# Nanobody design review: a bacterial calcium-binding protein

The target is a bacterial calcium-binding protein: MIDEAVVDCYNESEQAMGLFTMIEESLSLPFPITIFGVQVTVEAVRQNDTGEVVAVCTRGRERQNIPIVDLPLPTPRPKGAEWIEAYRRWARGR

The starting nanobody, numbered sequentially along its chain: DVQLVESGGGSVQAGGSLRLSCAASGKLPSRYAYGWFRQAPGKEREGVAAGLSSSGATYYADSVKGRFTVSLDNAENTVYLQMNSLKPEDTALYYCAAGKLGDSGDLNGDSAPYWGQGTQVTVSS

Computed backbone of the complex, before any changes:
Amino acid sequence: MIDEAVVDCYNESEQAMGLFTMIEESLSLPFPITIFGVQVTVEAVRQNDTGEVVAVCTRGRERQNIPIVDLPLPTPRPKGAEWIEAYRRWARGR
Amino acid sequence: DVQLVESGGGSVQAGGSLRLSCAASGKLPSRYAYGWFRQAPGKEREGVAAGLSSSGATYYADSVKGRFTVSLDNAENTVYLQMNSLKPEDTALYYCAAGKLGDSGDLNGDSAPYWGQGTQVTVSS
């Protein structure tokens, strides 16, 4: 999965963008998550100004970005969540 | 292993304030979620507030939003819950919880790896 996403990438910035592209194409959105009993909706994924992949999360009228490496995933996982897991493994191995 | 110890509970009149502390013994991972639950007599346990150590994002149950603030002191390995404008409905046993970030698990109450024993908050009218 990681190898597939980073074909022809020469640096970490290009690799992160490749993994983001796979997440953006594959992840079924929106989906709910629960953080210690508080439900939050994942509405979208983005890359921030430093190239880090973030989830756009909302509860009520509040909107906060959570780094995708920190995003708790629900059970059952949304379609395409395997690419989030690939991104996390890539981020840990750097 | 990590053990969580809550303190700061007590009795207070409605409209008052309390600050709960949750001290971690042992070493928390560098990236973790933290939060507070409460359980009133005859009710199911409910999530009150949650935060993420890395991003600083915090979330609150609708019933406490604007009155409670969850925070983290990384230097002291301590999670706080500042409770203002307390109401009798806030009377409950309050529990601290923490769990490692970066795994593929859901961090609801069924999957949280570390729990405190609870501290009682009683709000009289």
């Amino acid at each position: 999965m990681i190898d597939e996403a980073v074909v022809d990438c020469y640096n970490e910035s290009e690799q992160a963008m490749g993994l983001f592209t796979m997440i953006e194409e594959s992840l079924s959105l929106p989906f709910p998550i629960t953080i210690f009993g508080v439900q939050v909706t994942v509405e979208a994924v983005r890359q921030n100004d430093t190239g880090e992949v973030v989830a756009v999360c909302t509860r009520g009228r509040e909107r906060q970005n959570i780094p995708i490496v920190d995003l708790p995933l629900p059970t059952p996982r949304p379609k395409g969540a395997e690419w989030i897991e690939a991104y996390r493994r890539w981020a840990r191995g750097r | 292993d990590v053990q969580l110890v809550e303190s700061g509970g007590g009795s207070v009149q409605a409209g008052g304030s309390l600050r709960l502390s949750c001290a971690a013994s042992g070493k928390l991972p560098s990236r973790y979620a933290y939060g507070w639950f409460r359980q009133a007599p005859g009710k199911e346990r409910e999530g009150v507030a949650a935060g993420l150590s890395s991003s600083g994002a915090t979330y609150y149950a609708d019933s406490v939003k604007g009155r409670f603030t969850v925070s983290l002191d990384n230097a002291e390995n301590t999670v706080y819950l500042q409770m203002n404008s307390l109401k009798p409905e806030d009377t409950a046993l309050y529990y601290c919880a923490a769990g490692k970030l970066g795994d593929s698990g859901d961090l609801n109450g069924d999957s949280a790896p570390y729990w405190g024993q609870g501290t009682q908050v009683t709000v009289s009218s």

All structures and mutation effects here are computed predictions, not measurements.

## The CDR loops and the target's D70

The first design carries T58S in CDR2, where threonine makes a backbone hydrogen bond to target Q64. Predicted binding is essentially unchanged, and the starting sequence remains the working design. Serine keeps the bond, as expected of a main-chain contact, although binder Y59 loses touch with target V38.

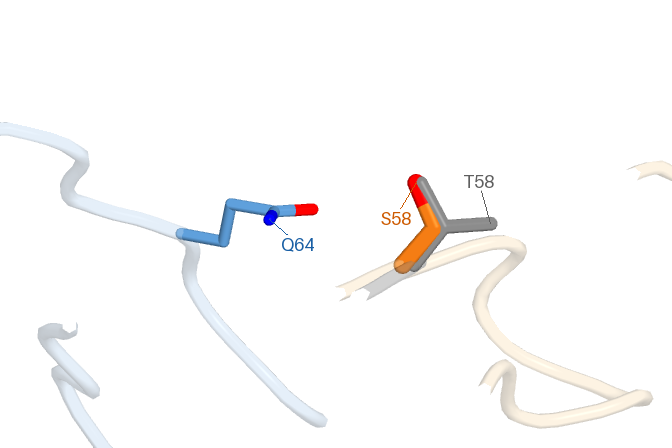
T58S beside target Q64, with the old side chain gray, the new one orange and target residues blue. Only one of the repeated predictions is pictured each time, with dashes for its possible hydrogen bonds; the text counts only contacts that most of the models share.

R31L/A50D/L52F/S104R replaces a salt bridge partner of target D70 (R31), nonpolar contacts with target I35 (A50 and L52) and I66 (L52), and a residue whose backbone bonds to target R77 (S104). It ranks far worse, with no reliable placement on the target. Losing the salt bridge or putting a charge against isoleucine could each be costly, but their effects cannot be separated.

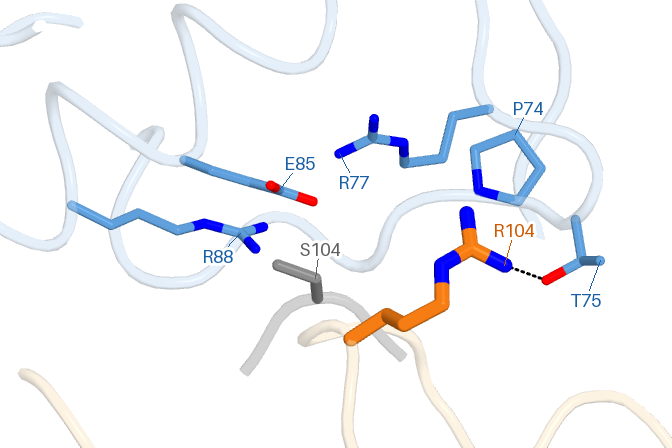
S104R with target P74, T75, R77, E85 and R88.

Y34L changes a CDR1 residue that only grazes target F36. The design ranks about the same and is not kept. Leucine is equally peripheral, suggesting that the interface asks little of this side chain.

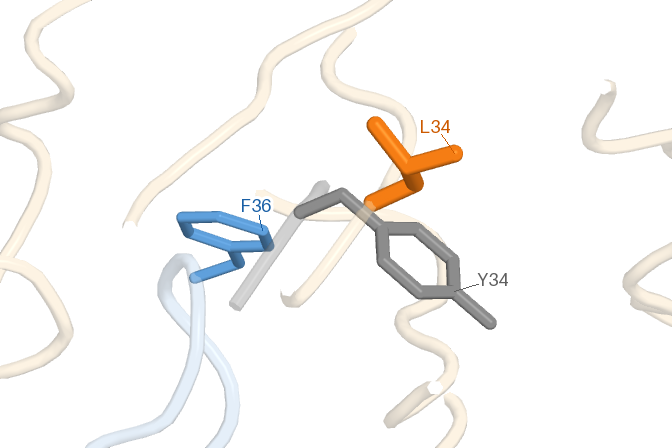
Y34L near target F36.

In R31T/A97F/D103K/S104K, the original residues pair with target D70, rest against F36, and make backbone bonds to R88 and R77, respectively. Predicted binding is sharply reduced, and no dependable complex emerges. Lysines near target arginines, added bulk beside F36 and the missing salt bridge are all plausible causes.

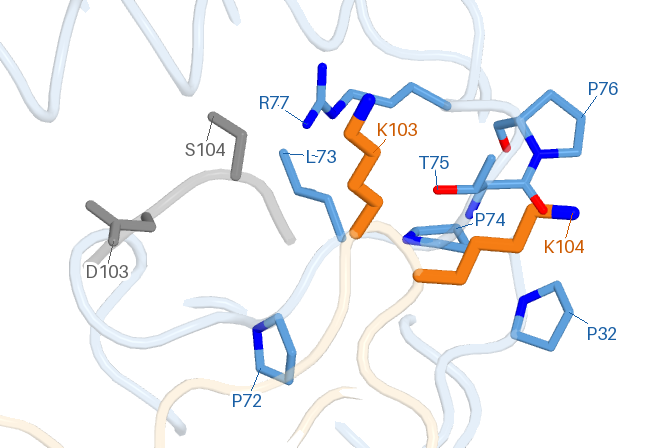
S104K and D103K, overlaid on the earlier pose, with target P32, P72, L73, P74, T75, P76 and R77.

R31K/G105E alters the partner of target D70 and a CDR3 glycine that brushes target L73 and R77. Predicted affinity holds level, so the working design stands. Lysine preserves the D70 salt bridge, E105 forms one with R77, and binder N108 bonds to the L73 backbone. An added charge pair need not help, perhaps because water competes for it.

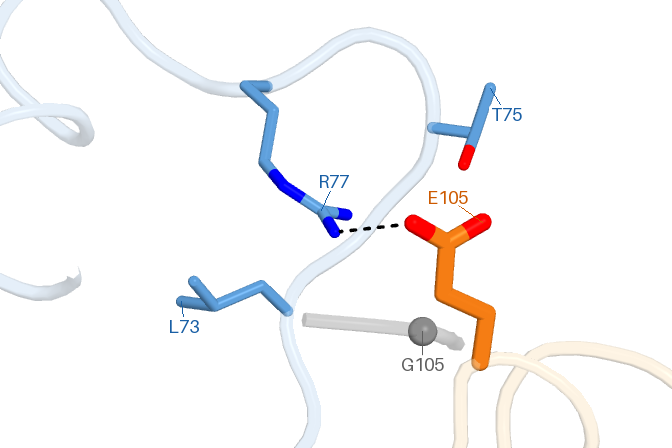
G105E with target L73, T75 and R77.

L101D replaces a CDR3 leucine that lies against target D70. This mutation alone is predicted to impair binding severely, leaving the binder's position uncertain. The likely reason is repulsion between neighboring carboxylates, compounded by the loss of leucine's packing.

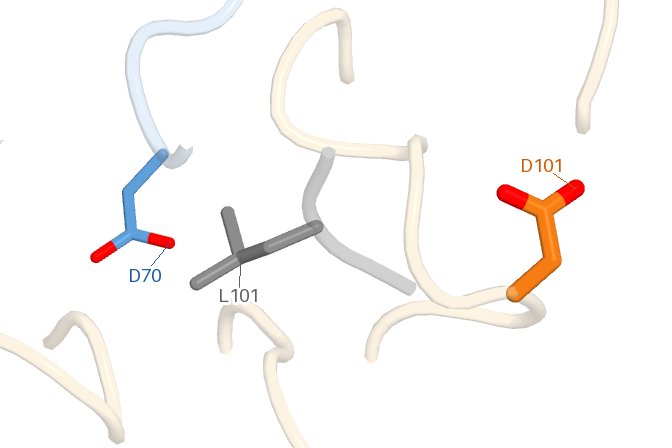
L101D, overlaid on the earlier pose, beside target D70.

## Around the target's F36

A112I enlarges a CDR3 residue in contact with target F36. Predicted binding is improved, and this becomes the working design. Isoleucine keeps that contact and binder A50 now meets the ring too, while binder L107 loses contact with target P72. The larger hydrophobic side chain probably encloses the phenylalanine more fully.

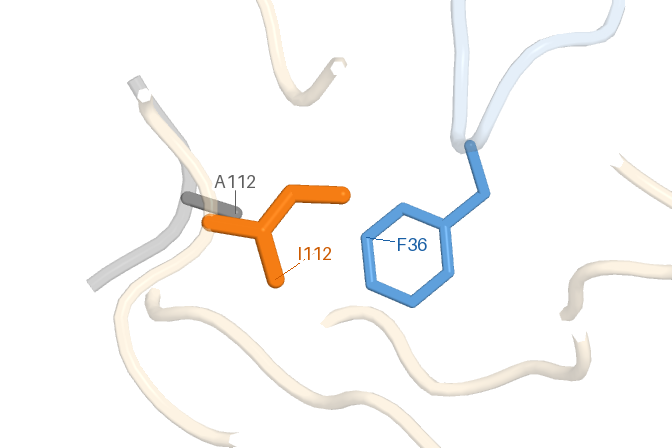
A112I against target F36.

G35S/G102K gives side chains to two glycines: G35 barely reaches target F36, and G102 skirts target V69, D70, R88 and R92. The design ranks far worse. S35 contacts F36 and K102 makes a backbone bond with D70, but the pose shifts. Binder L52 and Y59 leave target I66, and S54 loses its bond to D70. The new contacts apparently fail to compensate for disturbing CDR2.

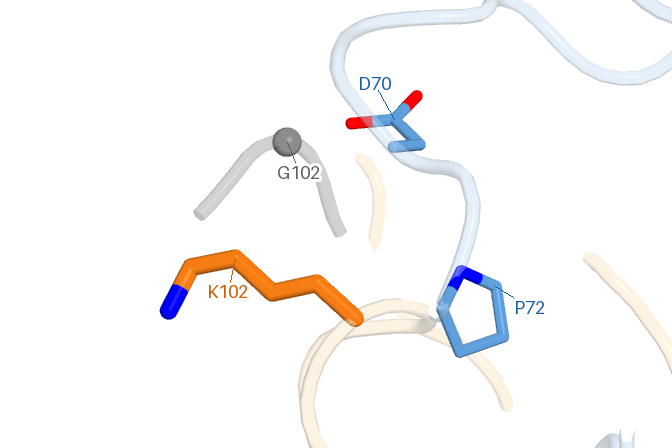
G102K with target D70 and P72, the old binder overlaid on the new pose.

A97W puts the largest side chain where alanine sits against target F36. The variant is predicted to bind far more weakly and finds no convincing pose. There is probably too little room: tryptophan may occupy the space that F36 needs.

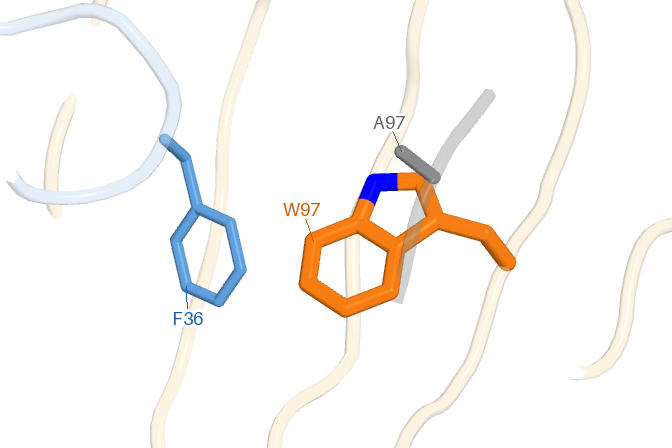
A97W beside target F36.

N108T changes a CDR3 residue resting on target T34. Predicted binding is about the same, and the mutation is left behind. Threonine makes the same contact, so the asparagine amide seems dispensable.

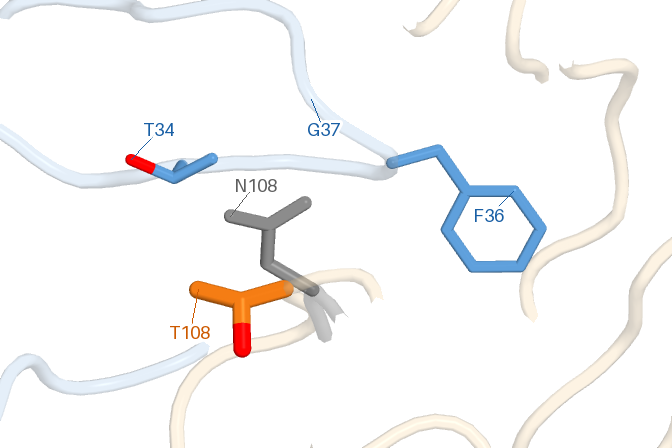
N108T with target T34, F36 and G37.

Y32T/S104G/D106T/N108D comes next. In the working design, Y32 and S104 have no consistent target contact, D106 lightly touches target P72 and L73, and N108 meets target T34. Predicted affinity is higher, and all four mutations are carried forward. T32 remains out of contact, G104 grazes target R88, T106 also brushes T75, and D108 stays on T34. Binder L52 and L107 regain contact with target I35 and P72, respectively. CDR3 may settle more comfortably, but no one mutation can be credited.

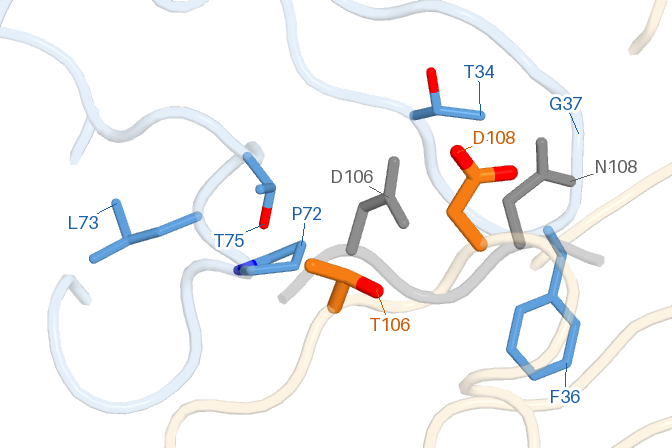
N108D and D106T with target T34, F36, G37, P72, L73 and T75.

## CDR2, CDR3 and the rim of the site

S55R/Y59K changes two CDR2 residues: S55 touches target P67, and Y59 spreads across target I35, V38, V40, Q64 and I66. Predicted binding drops steeply, with no trustworthy arrangement of the two proteins. Lysine seems a poor substitute for a ring on this largely nonpolar patch near target R59, though the new arginine may contribute.

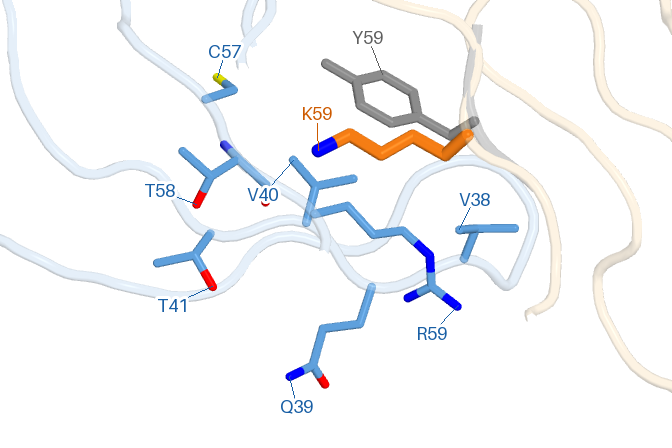
Y59K, overlaid on the earlier pose, with target V38, Q39, V40, T41, C57, T58 and R59.

G99S/G109E replaces two CDR3 glycines, the first just reaching target F36 and the second without a steady partner. The pair is predicted to improve binding and joins the working design. S99 now presses against F36, E109 stays clear of the target, and binder G104 gains a backbone bond with target L73. Binder F37, A50 and D108 lose contacts with target G37, I35 and T34, respectively. Closer packing or a less floppy loop could explain the gain.

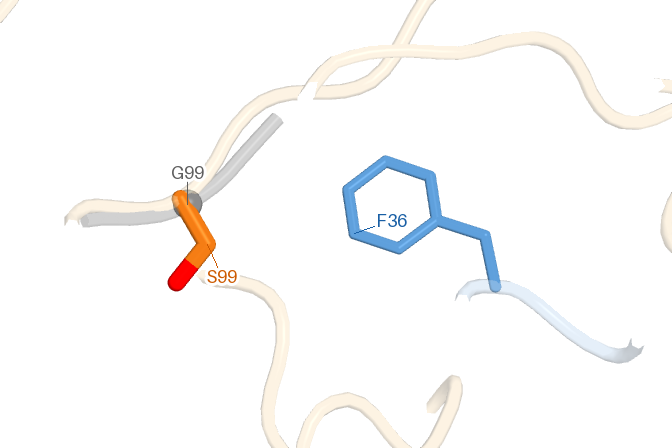
G99S against target F36.

A33S adds a hydroxyl to a CDR1 alanine bordering target F36. The design ranks worse. Serine keeps the contact, and binder D103 gains a salt bridge with target R92, but L101 leaves target D70 and G104 loses its bonds to target L73 and R77. A polar group may fit poorly at this spot beside the ring, unsettling CDR3.

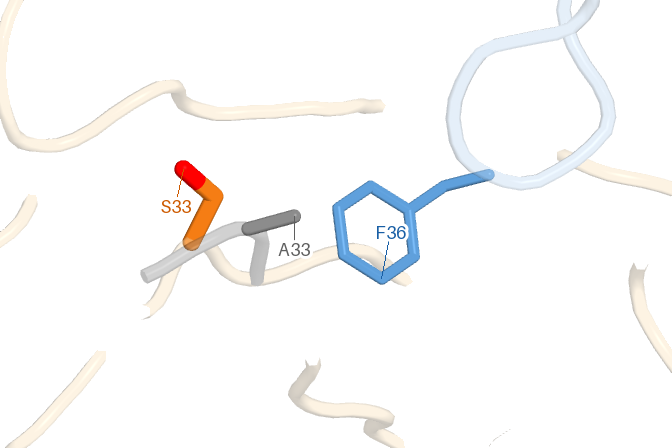
A33S beside target F36.

G102S/G104S/T106D/I112A combines a change at G102, on the fringe of target D70, with three reversions. G104 bonds through its backbone to target L73 and R77, T106 skims target P72, L73 and T75, and I112 contacts F36. Predicted affinity is much lower. All four new residues touch the target only lightly, and the L73 bond passes to binder G105. Weaker F36 packing and an altered loop path probably both matter.

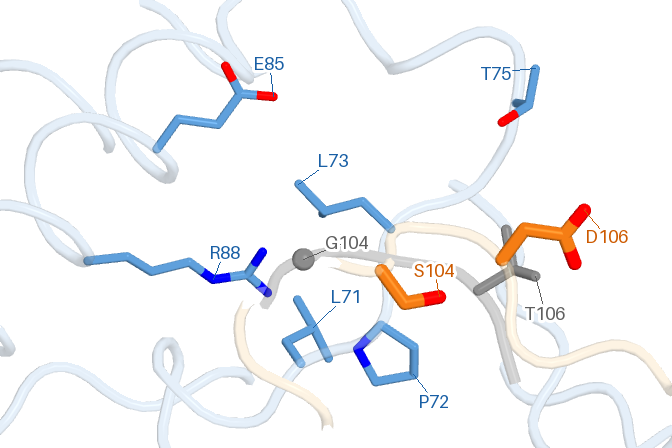
G104S and T106D with target L71, P72, L73, T75, E85 and R88.

L52I reshapes a CDR2 side chain lying against target I35 and I66. Predicted binding is effectively unchanged, and leucine stays. Isoleucine retains only I66, while binder A50 picks up I35 and S55 bonds to the backbone of target N65. These exchanges appear to balance.

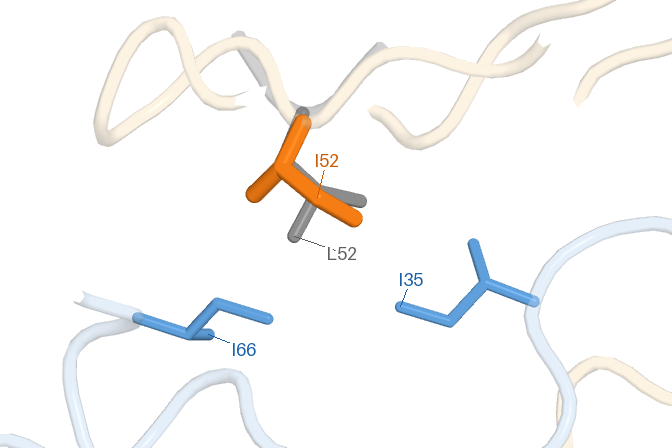
L52I with target I35 and I66.

Y34D/Y59F/G102T/G104P changes the marginal contacts of Y34 with target F36 and G102 around D70, along with Y59 on the nonpolar patch and the backbone-bonded G104. It is predicted to bind much more weakly. D34 remains marginal and F59 keeps tyrosine's contacts, but T102 and P104 have no steady partners. Binder L107 loses its hold on F36, with T106 taking over the backbone bond. Proline lacks a backbone NH and restricts the chain, so it may help push CDR3 out of register.

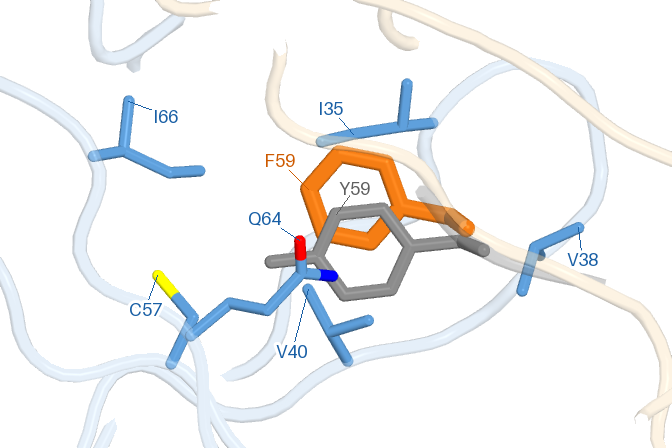
Y59F with target I35, V38, V40, C57, Q64 and I66.

G102Y/I112A again changes the glycine near target V69, D70, R88 and R92, and shortens the isoleucine on F36. It ranks far worse. Tyrosine only grazes R88. A112 still meets F36, but binder A50 no longer does, and the L73 bond moves from G104 to G105. The reversion probably costs packing, and the loop may also need glycine's flexibility at 102.

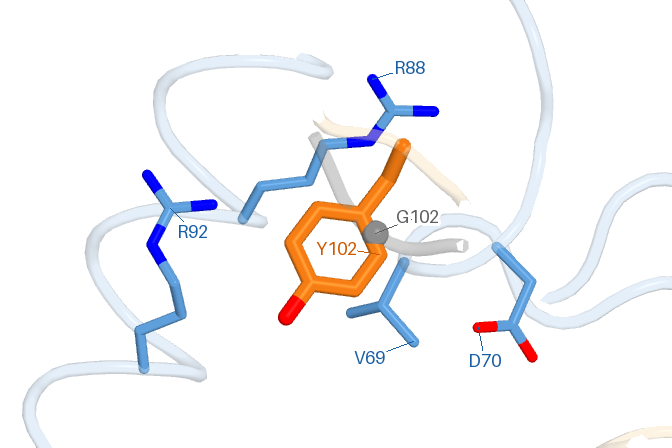
G102Y with target V69, D70, R88 and R92.

R31D/G56P/Y59R/D108E alters the partner of target D70, a glycine barely meeting target Q64, the tyrosine on the nonpolar patch, and a light contact with target T34. Predicted binding is greatly reduced, and no credible pose remains. Aspartate could repel D70 and arginine may suit the patch poorly, though neither is tested alone.

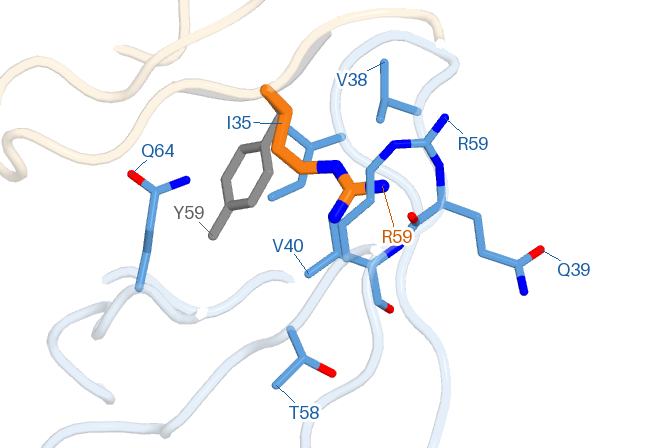
Y59R, overlaid on the earlier pose, with target I35, V38, Q39, V40, T58, R59 and Q64.

## What the target wants

The best design carries Y32T/G99S/S104G/D106T/N108D/G109E/A112I. It ranks far better than the start, and its interface is predicted with confidence.

Its sequence is: DVQLVESGGGSVQAGGSLRLSCAASGKLPSRTAYGWFRQAPGKEREGVAAGLSSSGATYYADSVKGRFTVSLDNAENTVYLQMNSLKPEDTALYYCAASKLGDGGTLDEDSIPYWGQGTQVTVSS

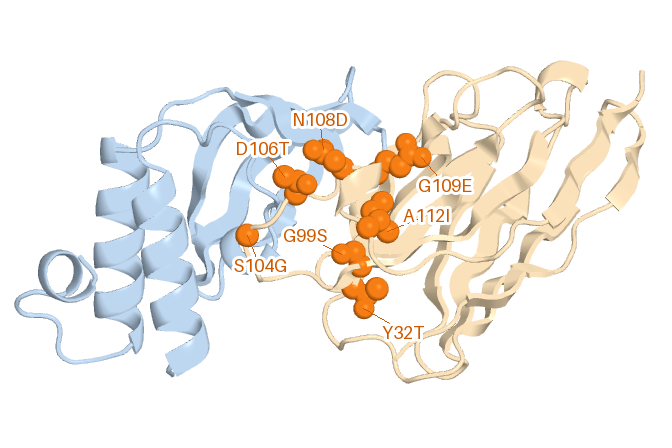
The final complex, with the target pale blue, the binder pale orange and side chains that differ from the start as orange spheres.

The predictions favor a close-fitting pocket for target F36, lined by binder A33, F37, A50, A97, S99, L107 and I112. Isoleucine is preferred over alanine at 112, whereas tryptophan at 97 and serine at 33 are disfavored.

At target D70, they favor keeping arginine or lysine at binder position 31, the hydrogen bond from S54, and leucine rather than aspartate at 101. Over target I35, V38, V40 and I66, the best design uses binder Y59 and L52, with isoleucine also tolerated at 52. Binder D62 and K65 supply flanking salt bridges to target R59 and E62.

The predictions also favor preserving CDR3's backbone bonds, from G104 to target L73 and R77 and from L107 to F36. Every design that replaces G102, removes the positive charge at 31 or puts a charge at 59 ranks far worse. Those changes always come with other mutations, so avoiding them is a precaution rather than a proven rule.